Antibody mutations against a Polynucleobacter copper-binding protein

A helical arginine was the most distinctive residue of the site on this copper-binding protein from Polynucleobacter: the starting antibody Fv met it with both tyrosine rings and an aspartate. All structures and effects on binding here are a model's plausible estimates, and none was measured.

Target: MKKFVFGILFLITSLSWAAPDWTKAQIVKVEPERHRIVLKHERIQSIDMDAMTMLFDTAPKLNLKGYKAGDQVRFQVKISDGALEVVALEKAP

Starting Fv: VH: QVQLQESGPGLVAPSQSLSITCTVSGFSLTSYNVNWVRQPPGKGLEWLGMIYYSGYIDYNSALKSRLSISKDNSKSQVFLKMNSLHTDDTARYYCARNEKRAKFYWGQGTTVTVSS VL: DIVLTQSPASLSASVGETVTITCRASGNVYQAFAWYQQKQGKSPQLLVYYTSRLADGVPSRFSGSGSGTQYSLKINSLQPDDFGSYYCQHYSDLYTFGGGTKLEIK

Predicted structure:
Amino acid sequence: MKKFVFGILFLITSLSWAAPDWTKAQIVKVEPERHRIVLKHERIQSIDMDAMTMLFDTAPKLNLKGYKAGDQVRFQVKISDGALEVVALEKAP
Amino acid sequence: QVQLQESGPGLVAPSQSLSITCTVSGFSLTSYNVNWVRQPPGKGLEWLGMIYYSGYIDYNSALKSRLSISKDNSKSQVFLKMNSLHTDDTARYYCARNEKRAKFYWGQGTTVTVSS
Amino acid sequence: DIVLTQSPASLSASVGETVTITCRASGNVYQAFAWYQQKQGKSPQLLVYYTSRLADGVPSRFSGSGSGTQYSLKINSLQPDDFGSYYCQHYSDLYTFGGGTKLEIK
């Protein structure tokens, strides 16, 4: 008599989420008081978006002071309530 | 549930001032921006200004000299004042919450007629 | 300030036809572009945001496209319920609406 049931359950539970990808960009414009940023960004894998220059809203807790036009950055974006929102932003080499 | 209700004077004489109150429920004014938009009878939409959750304010540049937007977070109220009214200011006035640029929740609007 | 020139101002079409409404911006709006539908006596309703993303509940026969200064709304297989006014809007610096397009169904 055979009975199965082991390794498969672990694989299913480990695949339930994916971390947002980091995307490279150059800052075109920063508007800290409006919580907005314009990024010339590379392809965003997590939302299947081609490289373009686009305006994004930024999360309220994200501090935009210290960033300026021309900066090379990497960022993460999410879709929240029908909006594209930058939720992480870092300077990059 | 999200609701916005405008309350205004209905009829106002030229050269006087307009005051409209937007009372909101179902959300906090410390978390969302609120816009003012008007629509003259039979005409298109005109954005007037926005007060941000932070208290920052943007105005339509053509109207900025006559507009004042403010809010009281604790009373859940947003205020629009417009000075030096003309008959061209006759319109339906809306307040609207925006969802991060993508979606507005609109009030029903209130009609203001500027006439002698 | 960036102004929008929306065209046509009015449009008549038959049920089942495809129509396109356009907006030209006086400067780059960086994909911060939306389309609204307004039925008579009602508040405006969002159709498209971020140029090409459909709002919840909007039928797939609506589509938006554009970049830079040129943007379009396309309505495939026009239905009787599609009549009304349409407005383009950008939100790249301040909020600005186009002049509107009145769509009449023949």

Numbering is sequential along each chain. Antibody residues carry VH or VL; all others, including that arginine, Arg34, are the target's. Each trial mutated the parent, the best design up to that point.

Trial 1. Mutating VH aspartate 58 to serine, VH alanine 102 to tyrosine and VL tyrosine 49 to isoleucine was predicted to be neutral, so the parent stayed. VH Ser58 (CDR-H2) gave up the salt bridge to Arg34, and framework VL Ile49 left Gly82, which VH Tyr102 (CDR-H3) still contacted. New hydrogen bonds to Arg34 from VH Tyr52 and the VL Asp93 backbone may have compensated.

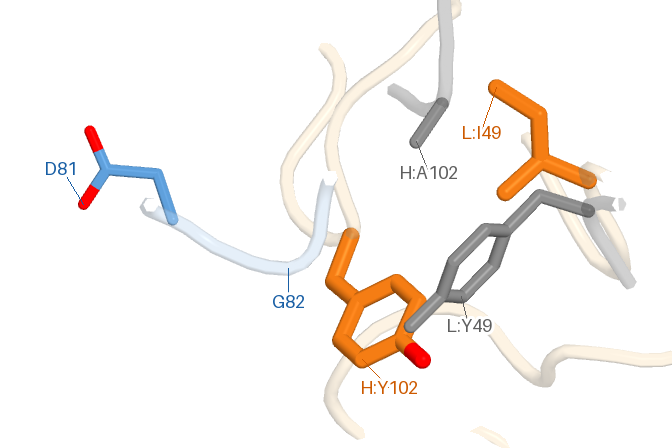
VH alanine 102 to tyrosine and VL tyrosine 49 to isoleucine near Asp81 and Gly82, with old side chains gray, new ones orange and target residues blue. Dashes in these pictures mark polar contacts in a single prediction; some don't hold up in repeat predictions, and the text doesn't count them.

Trial 2. VH arginine 101 to lysine with VL leucine 94 to lysine was predicted to strengthen binding and gave a new parent. VH Arg101 (CDR-H3) had formed a salt bridge with Asp57 while lying against the like-charged Arg36; the lysine only brushed Ser80 and Asp81. VL residue 94 (CDR-L3) remained peripheral. Less repulsion may have helped, but trial 1 also lost that like-charge contact without benefit, so the explanation is incomplete.

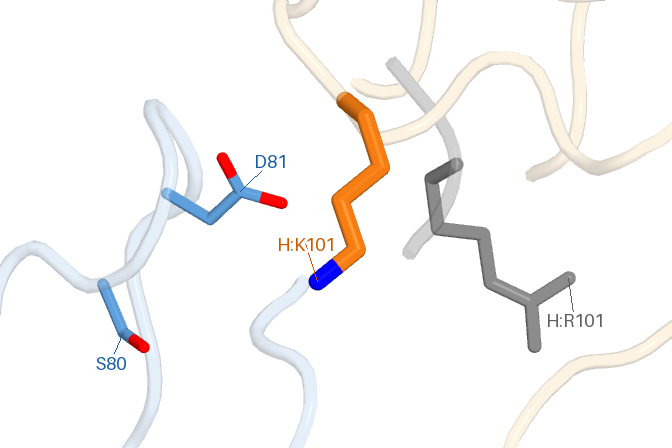
VH arginine 101 to lysine, with Ser80 and Asp81.

Trial 3. VH lysine 100 to glycine, VH lysine 101 to serine and VL tyrosine 91 to histidine were together computed to be favorable and were carried forward. VH Gly100 gave up packing on Asp57, but VH Ser101 hydrogen-bonded to that residue through both side chain and backbone. The backbones of VH Ser101 and VH Ala102 bonded to that of Gly82, and VH Lys103 paired with Asp81. VL His91 (CDR-L3) kept the backbone bond to Arg36. Smaller residues probably let CDR-H3 settle closer.

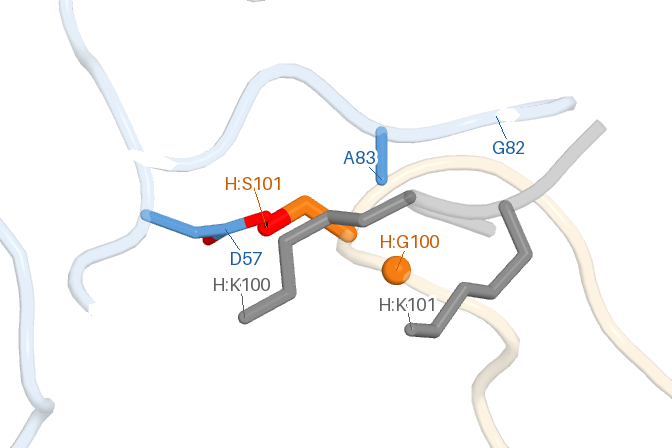
VH lysine 100 to glycine and VH lysine 101 to serine, with Asp57, Gly82 and Ala83.

Trial 4. VH serine 101 to asparagine plus VL histidine 91 to valine was predicted to weaken binding greatly and was dropped. VH Asn101 lost the serine's bonds to Asp57 and Gly82, and VH Ala102 also left Gly82, whereas VL Val91 still bonded to Arg36. Asparagine may have been too large here, although the valine could have contributed.

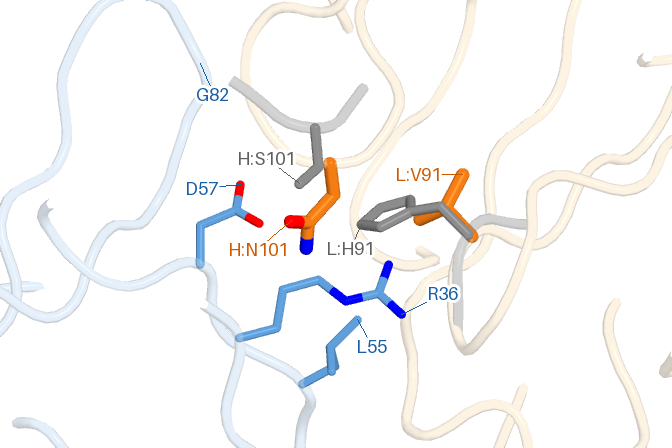
VH serine 101 to asparagine and VL histidine 91 to valine, with Arg36, Leu55, Asp57 and Gly82.

Trial 5. With VH glycine 100 to lysine and VL tyrosine 50 to aspartate, the Fv was predicted to bind far worse, and the parent stood. VL Tyr50 (CDR-L2) had rested on Met54, Ala83 and Leu84 and bonded to the Leu55 backbone; aspartate reached only Met54. VH Lys100 gained a salt bridge to Glu85, but the links from VH Ala102 to the Gly82 backbone and VH Lys103 to Asp81 broke. Both a displaced loop and a charge against nonpolar surface were plausible costs.

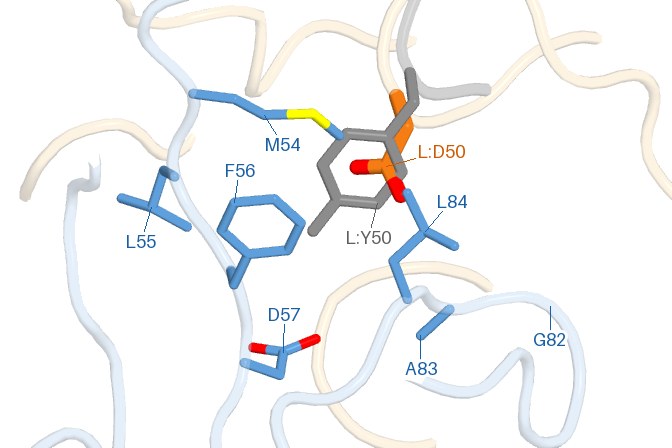
VL tyrosine 50 to aspartate, with Met54, Leu55, Asp57, Ala83 and Leu84.

Trial 6. VH tyrosine 52 to tryptophan, VL tyrosine 49 to isoleucine and VL lysine 94 to isoleucine proved strongly unfavorable in the computation and were discarded. VH Trp52 (CDR-H2) extended its packing from Arg34 to His35 and Arg36, and VL Ile94 made little contact. VL Ile49 lost the tyrosine's bond to the Ser80 backbone and its packing on Asp81 and Gly82, while CDR-H3 loosened there too. The same isoleucine was tolerated in trial 1, so the newer loop arrangement or the accompanying mutations presumably mattered.

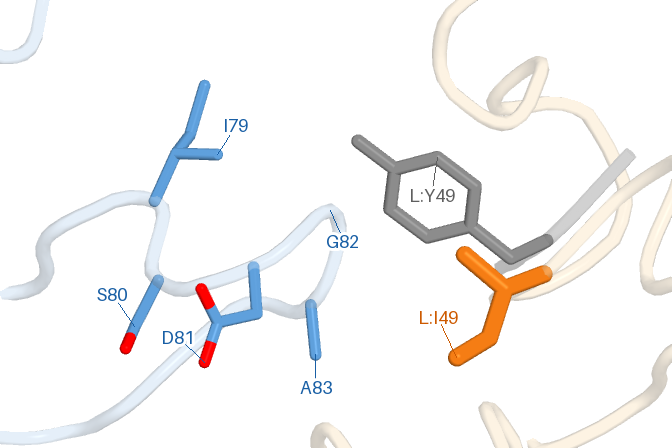
VL tyrosine 49 to isoleucine, with Ile79 through Ala83.

Trial 7. VH alanine 102 to serine and VL glutamine 31 to asparagine left predicted binding about the same and were not adopted. VH Ser102 preserved the packing and backbone bond with Gly82. The shorter VL Asn31 (CDR-L1) kept Met52 but lost Met54, apparently at little cost.

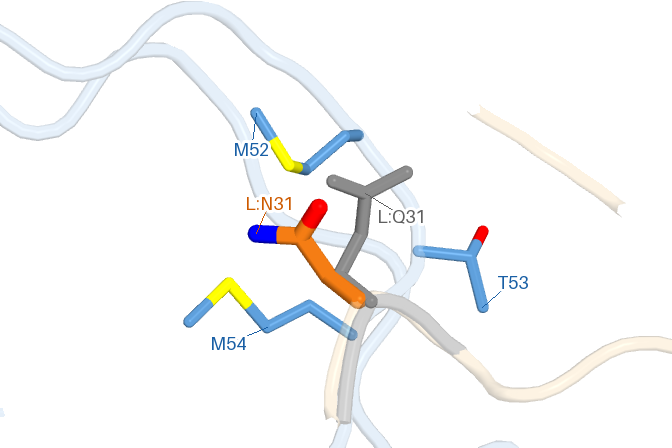
VL glutamine 31 to asparagine, with Met52, Thr53 and Met54.

Trial 8. VH serine 101 to tyrosine, VL tyrosine 30 to arginine and VL serine 92 to leucine made the Fv much less likely to bind, by the model, and were rejected. No reliable complex emerged, so new contacts were unknown. In the parent, VL Tyr30 (CDR-L1) covered Val38, Thr53 and Met54, and VL Ser92 (CDR-L3) was marginal. A bulky ring replacing VH Ser101 beside Asp57 was one possible cause.

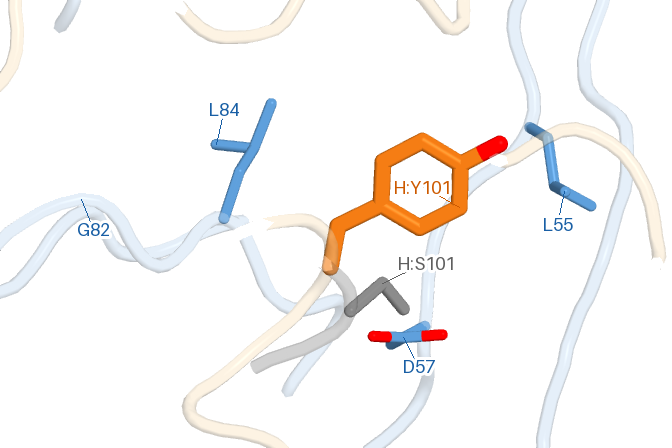
VH serine 101 to tyrosine, with Leu55, Asp57, Gly82 and Leu84.

Trial 9. VH tyrosine 52 to glutamate with VL tyrosine 50 to asparagine was predicted to be deleterious, leaving the parent in place. VH Glu52 formed a salt bridge with Arg34, but VH Asp58 lost its own, so the charge pair merely moved. VL Asn50 retained only Met54, suggesting that a polar group suited the Leu84 patch poorly.

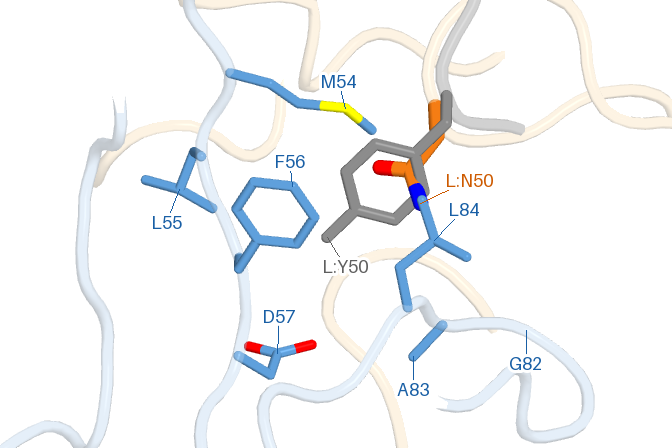
VL tyrosine 50 to asparagine, with Met54, Leu55, Asp57, Ala83 and Leu84.

Trial 10. Changing VH tyrosine 52 to glutamine and VH tyrosine 56 to asparagine was predicted to weaken binding and was not kept. Both CDR-H2 rings had packed on Arg34, and VH Tyr56 also on Glu33. The glutamine only grazed these residues, and the asparagine made no lasting contact. Small amides probably could not replace broad aromatic faces against these long side chains.

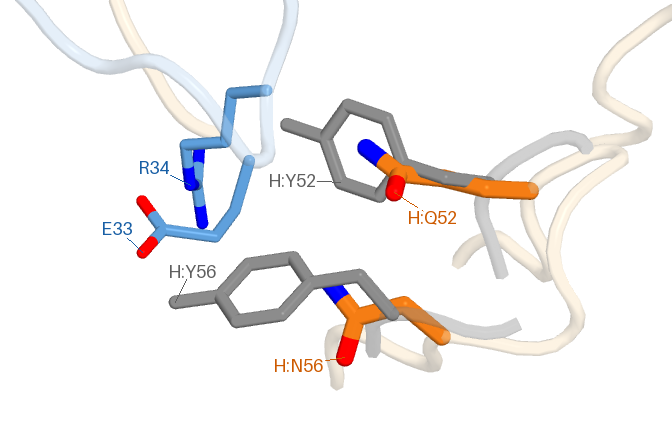
VH tyrosine 52 to glutamine and VH tyrosine 56 to asparagine, with Glu33 and Arg34.

Trial 11. The variant with VH tyrosine 56 to leucine, VL histidine 91 to tyrosine and VL lysine 94 to leucine was predicted to bind worse and was set aside. VH Leu56 kept Glu33 but lost Arg34, and VH Tyr53 left Pro60. The VL reversions scarcely altered their own contacts. This again suggested that Arg34 favored a ring, though the mutation was not isolated.

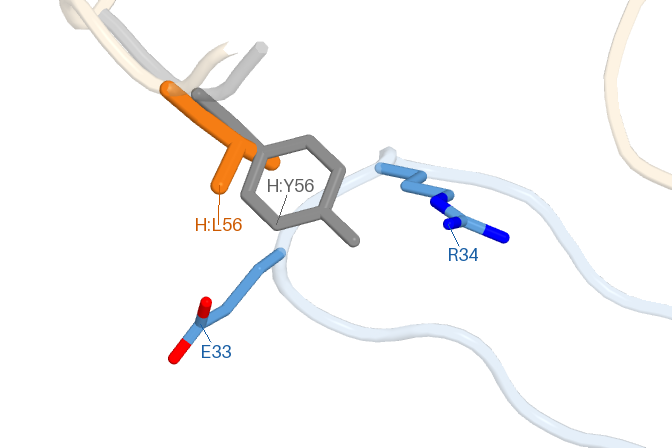
VH tyrosine 56 to leucine, with Glu33 and Arg34.

Trial 12. VL tyrosine 30 to valine alone was predicted to be neutral, and the parent was retained. Valine lost Val38 and Thr53 but kept Met54 and the backbone bond with Leu55. The ring's wider packing therefore appeared dispensable.

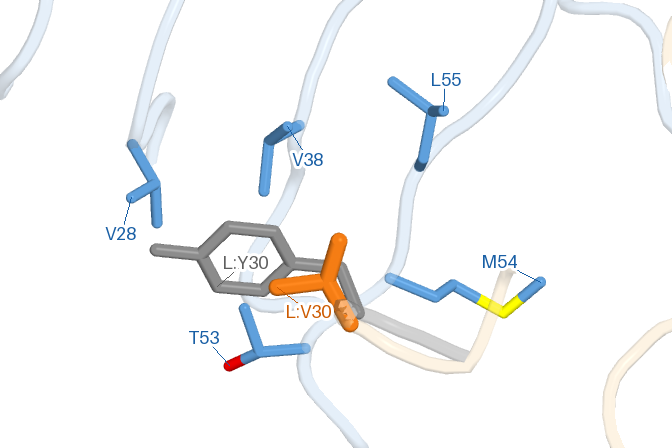
VL tyrosine 30 to valine, with Val28, Val38, Thr53, Met54 and Leu55.

Trial 13. VL tyrosine 30 to isoleucine, VL glutamine 31 to tryptophan and VL tyrosine 50 to lysine were computed to be highly unfavorable and went no further. The model could not place this Fv confidently. All three original residues had contacted Met54. Since valine was tolerated at VL 30, the bulky tryptophan or charged lysine seemed the likelier cause.

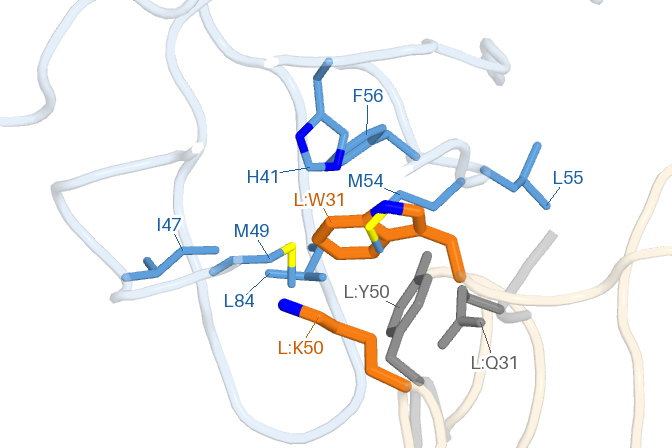
VL tyrosine 50 to lysine and VL glutamine 31 to tryptophan, overlaid on the parent's pose, with Ile47, Met49, Met54, Leu55 and Leu84.

Trial 14. Predicted binding weakened with VL tyrosine 50 to methionine and VL aspartate 93 to phenylalanine, so neither was kept. VL Met50 packed only on Leu84. VL Phe93 (CDR-L3) maintained its backbone bond to Arg36, but VL His91 lost its own. Removing an acid near the target's arginines may have hurt, but the two effects could not be separated.

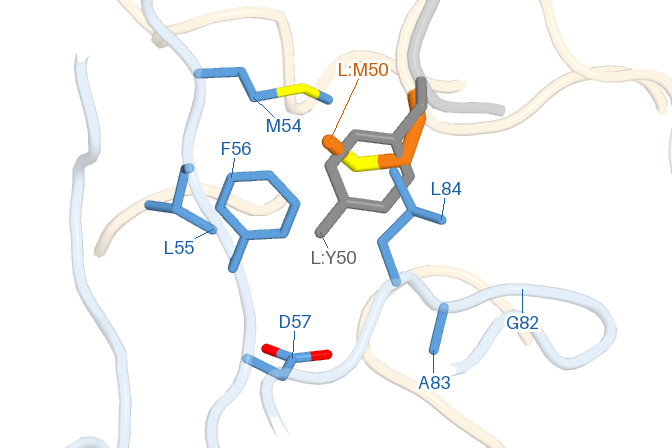
VL tyrosine 50 to methionine, with Met54, Leu55, Asp57, Ala83 and Leu84.

Trial 15. VL tyrosine 50 to valine alone was predicted to be beneficial and was adopted. Valine kept Leu84 while giving up Met54, Ala83 and the bond to the Leu55 backbone. VL Tyr49 gained packing on Ala83, and VL Arg53 on Leu84. A compact nonpolar residue may have let these neighbors close in, but similar gains accompanied the losses in trials 9 and 14, so contacts explained the result only partly.

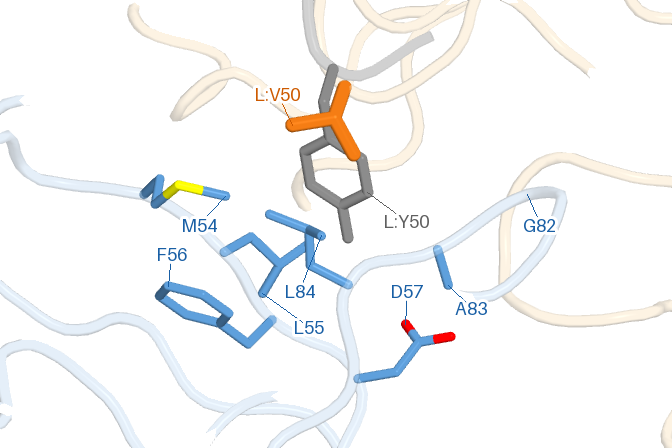
VL tyrosine 50 to valine, with Met54, Leu55, Asp57, Ala83 and Leu84.

The trial 15 design was the best overall and was predicted to bind far better than the start, with a confidently modelled interface. It carried VH Gly100, VH Ser101, VL Val50, VL His91 and VL Lys94.

Final Fv: VH: QVQLQESGPGLVAPSQSLSITCTVSGFSLTSYNVNWVRQPPGKGLEWLGMIYYSGYIDYNSALKSRLSISKDNSKSQVFLKMNSLHTDDTARYYCARNEGSAKFYWGQGTTVTVSS VL: DIVLTQSPASLSASVGETVTITCRASGNVYQAFAWYQQKQGKSPQLLVYVTSRLADGVPSRFSGSGSGTQYSLKINSLQPDDFGSYYCQHHSDKYTFGGGTKLEIK

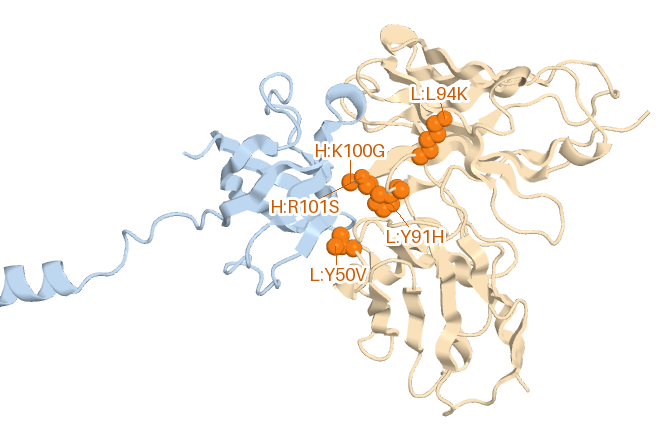
The final complex, with the target pale blue, the Fv pale orange and side chains differing from the start as orange spheres.

For this target, the predictions favored tyrosines at VH 52 and 56 against Glu33 and Arg34, with VH Asp58 and VL Asp93 supplying opposite charge to the arginine. They favored a compact CDR-H3, with glycine at VH 100, serine at VH 101 for Asp57 and alanine or serine at VH 102 against Gly82. VH Lys103 and VL Tyr49 held the Ser80 to Gly82 segment, and Leu84 was best matched by a small nonpolar valine at VL 50. Backbone bonds from VL 30 to Leu55 and from CDR-L3 to Arg36 survived several side-chain changes. The predictions argued against enlarging VH 100 or 101, replacing the rings beside Arg34, or placing charged or amide side chains at VL 50, although these cautions all came from combined mutations.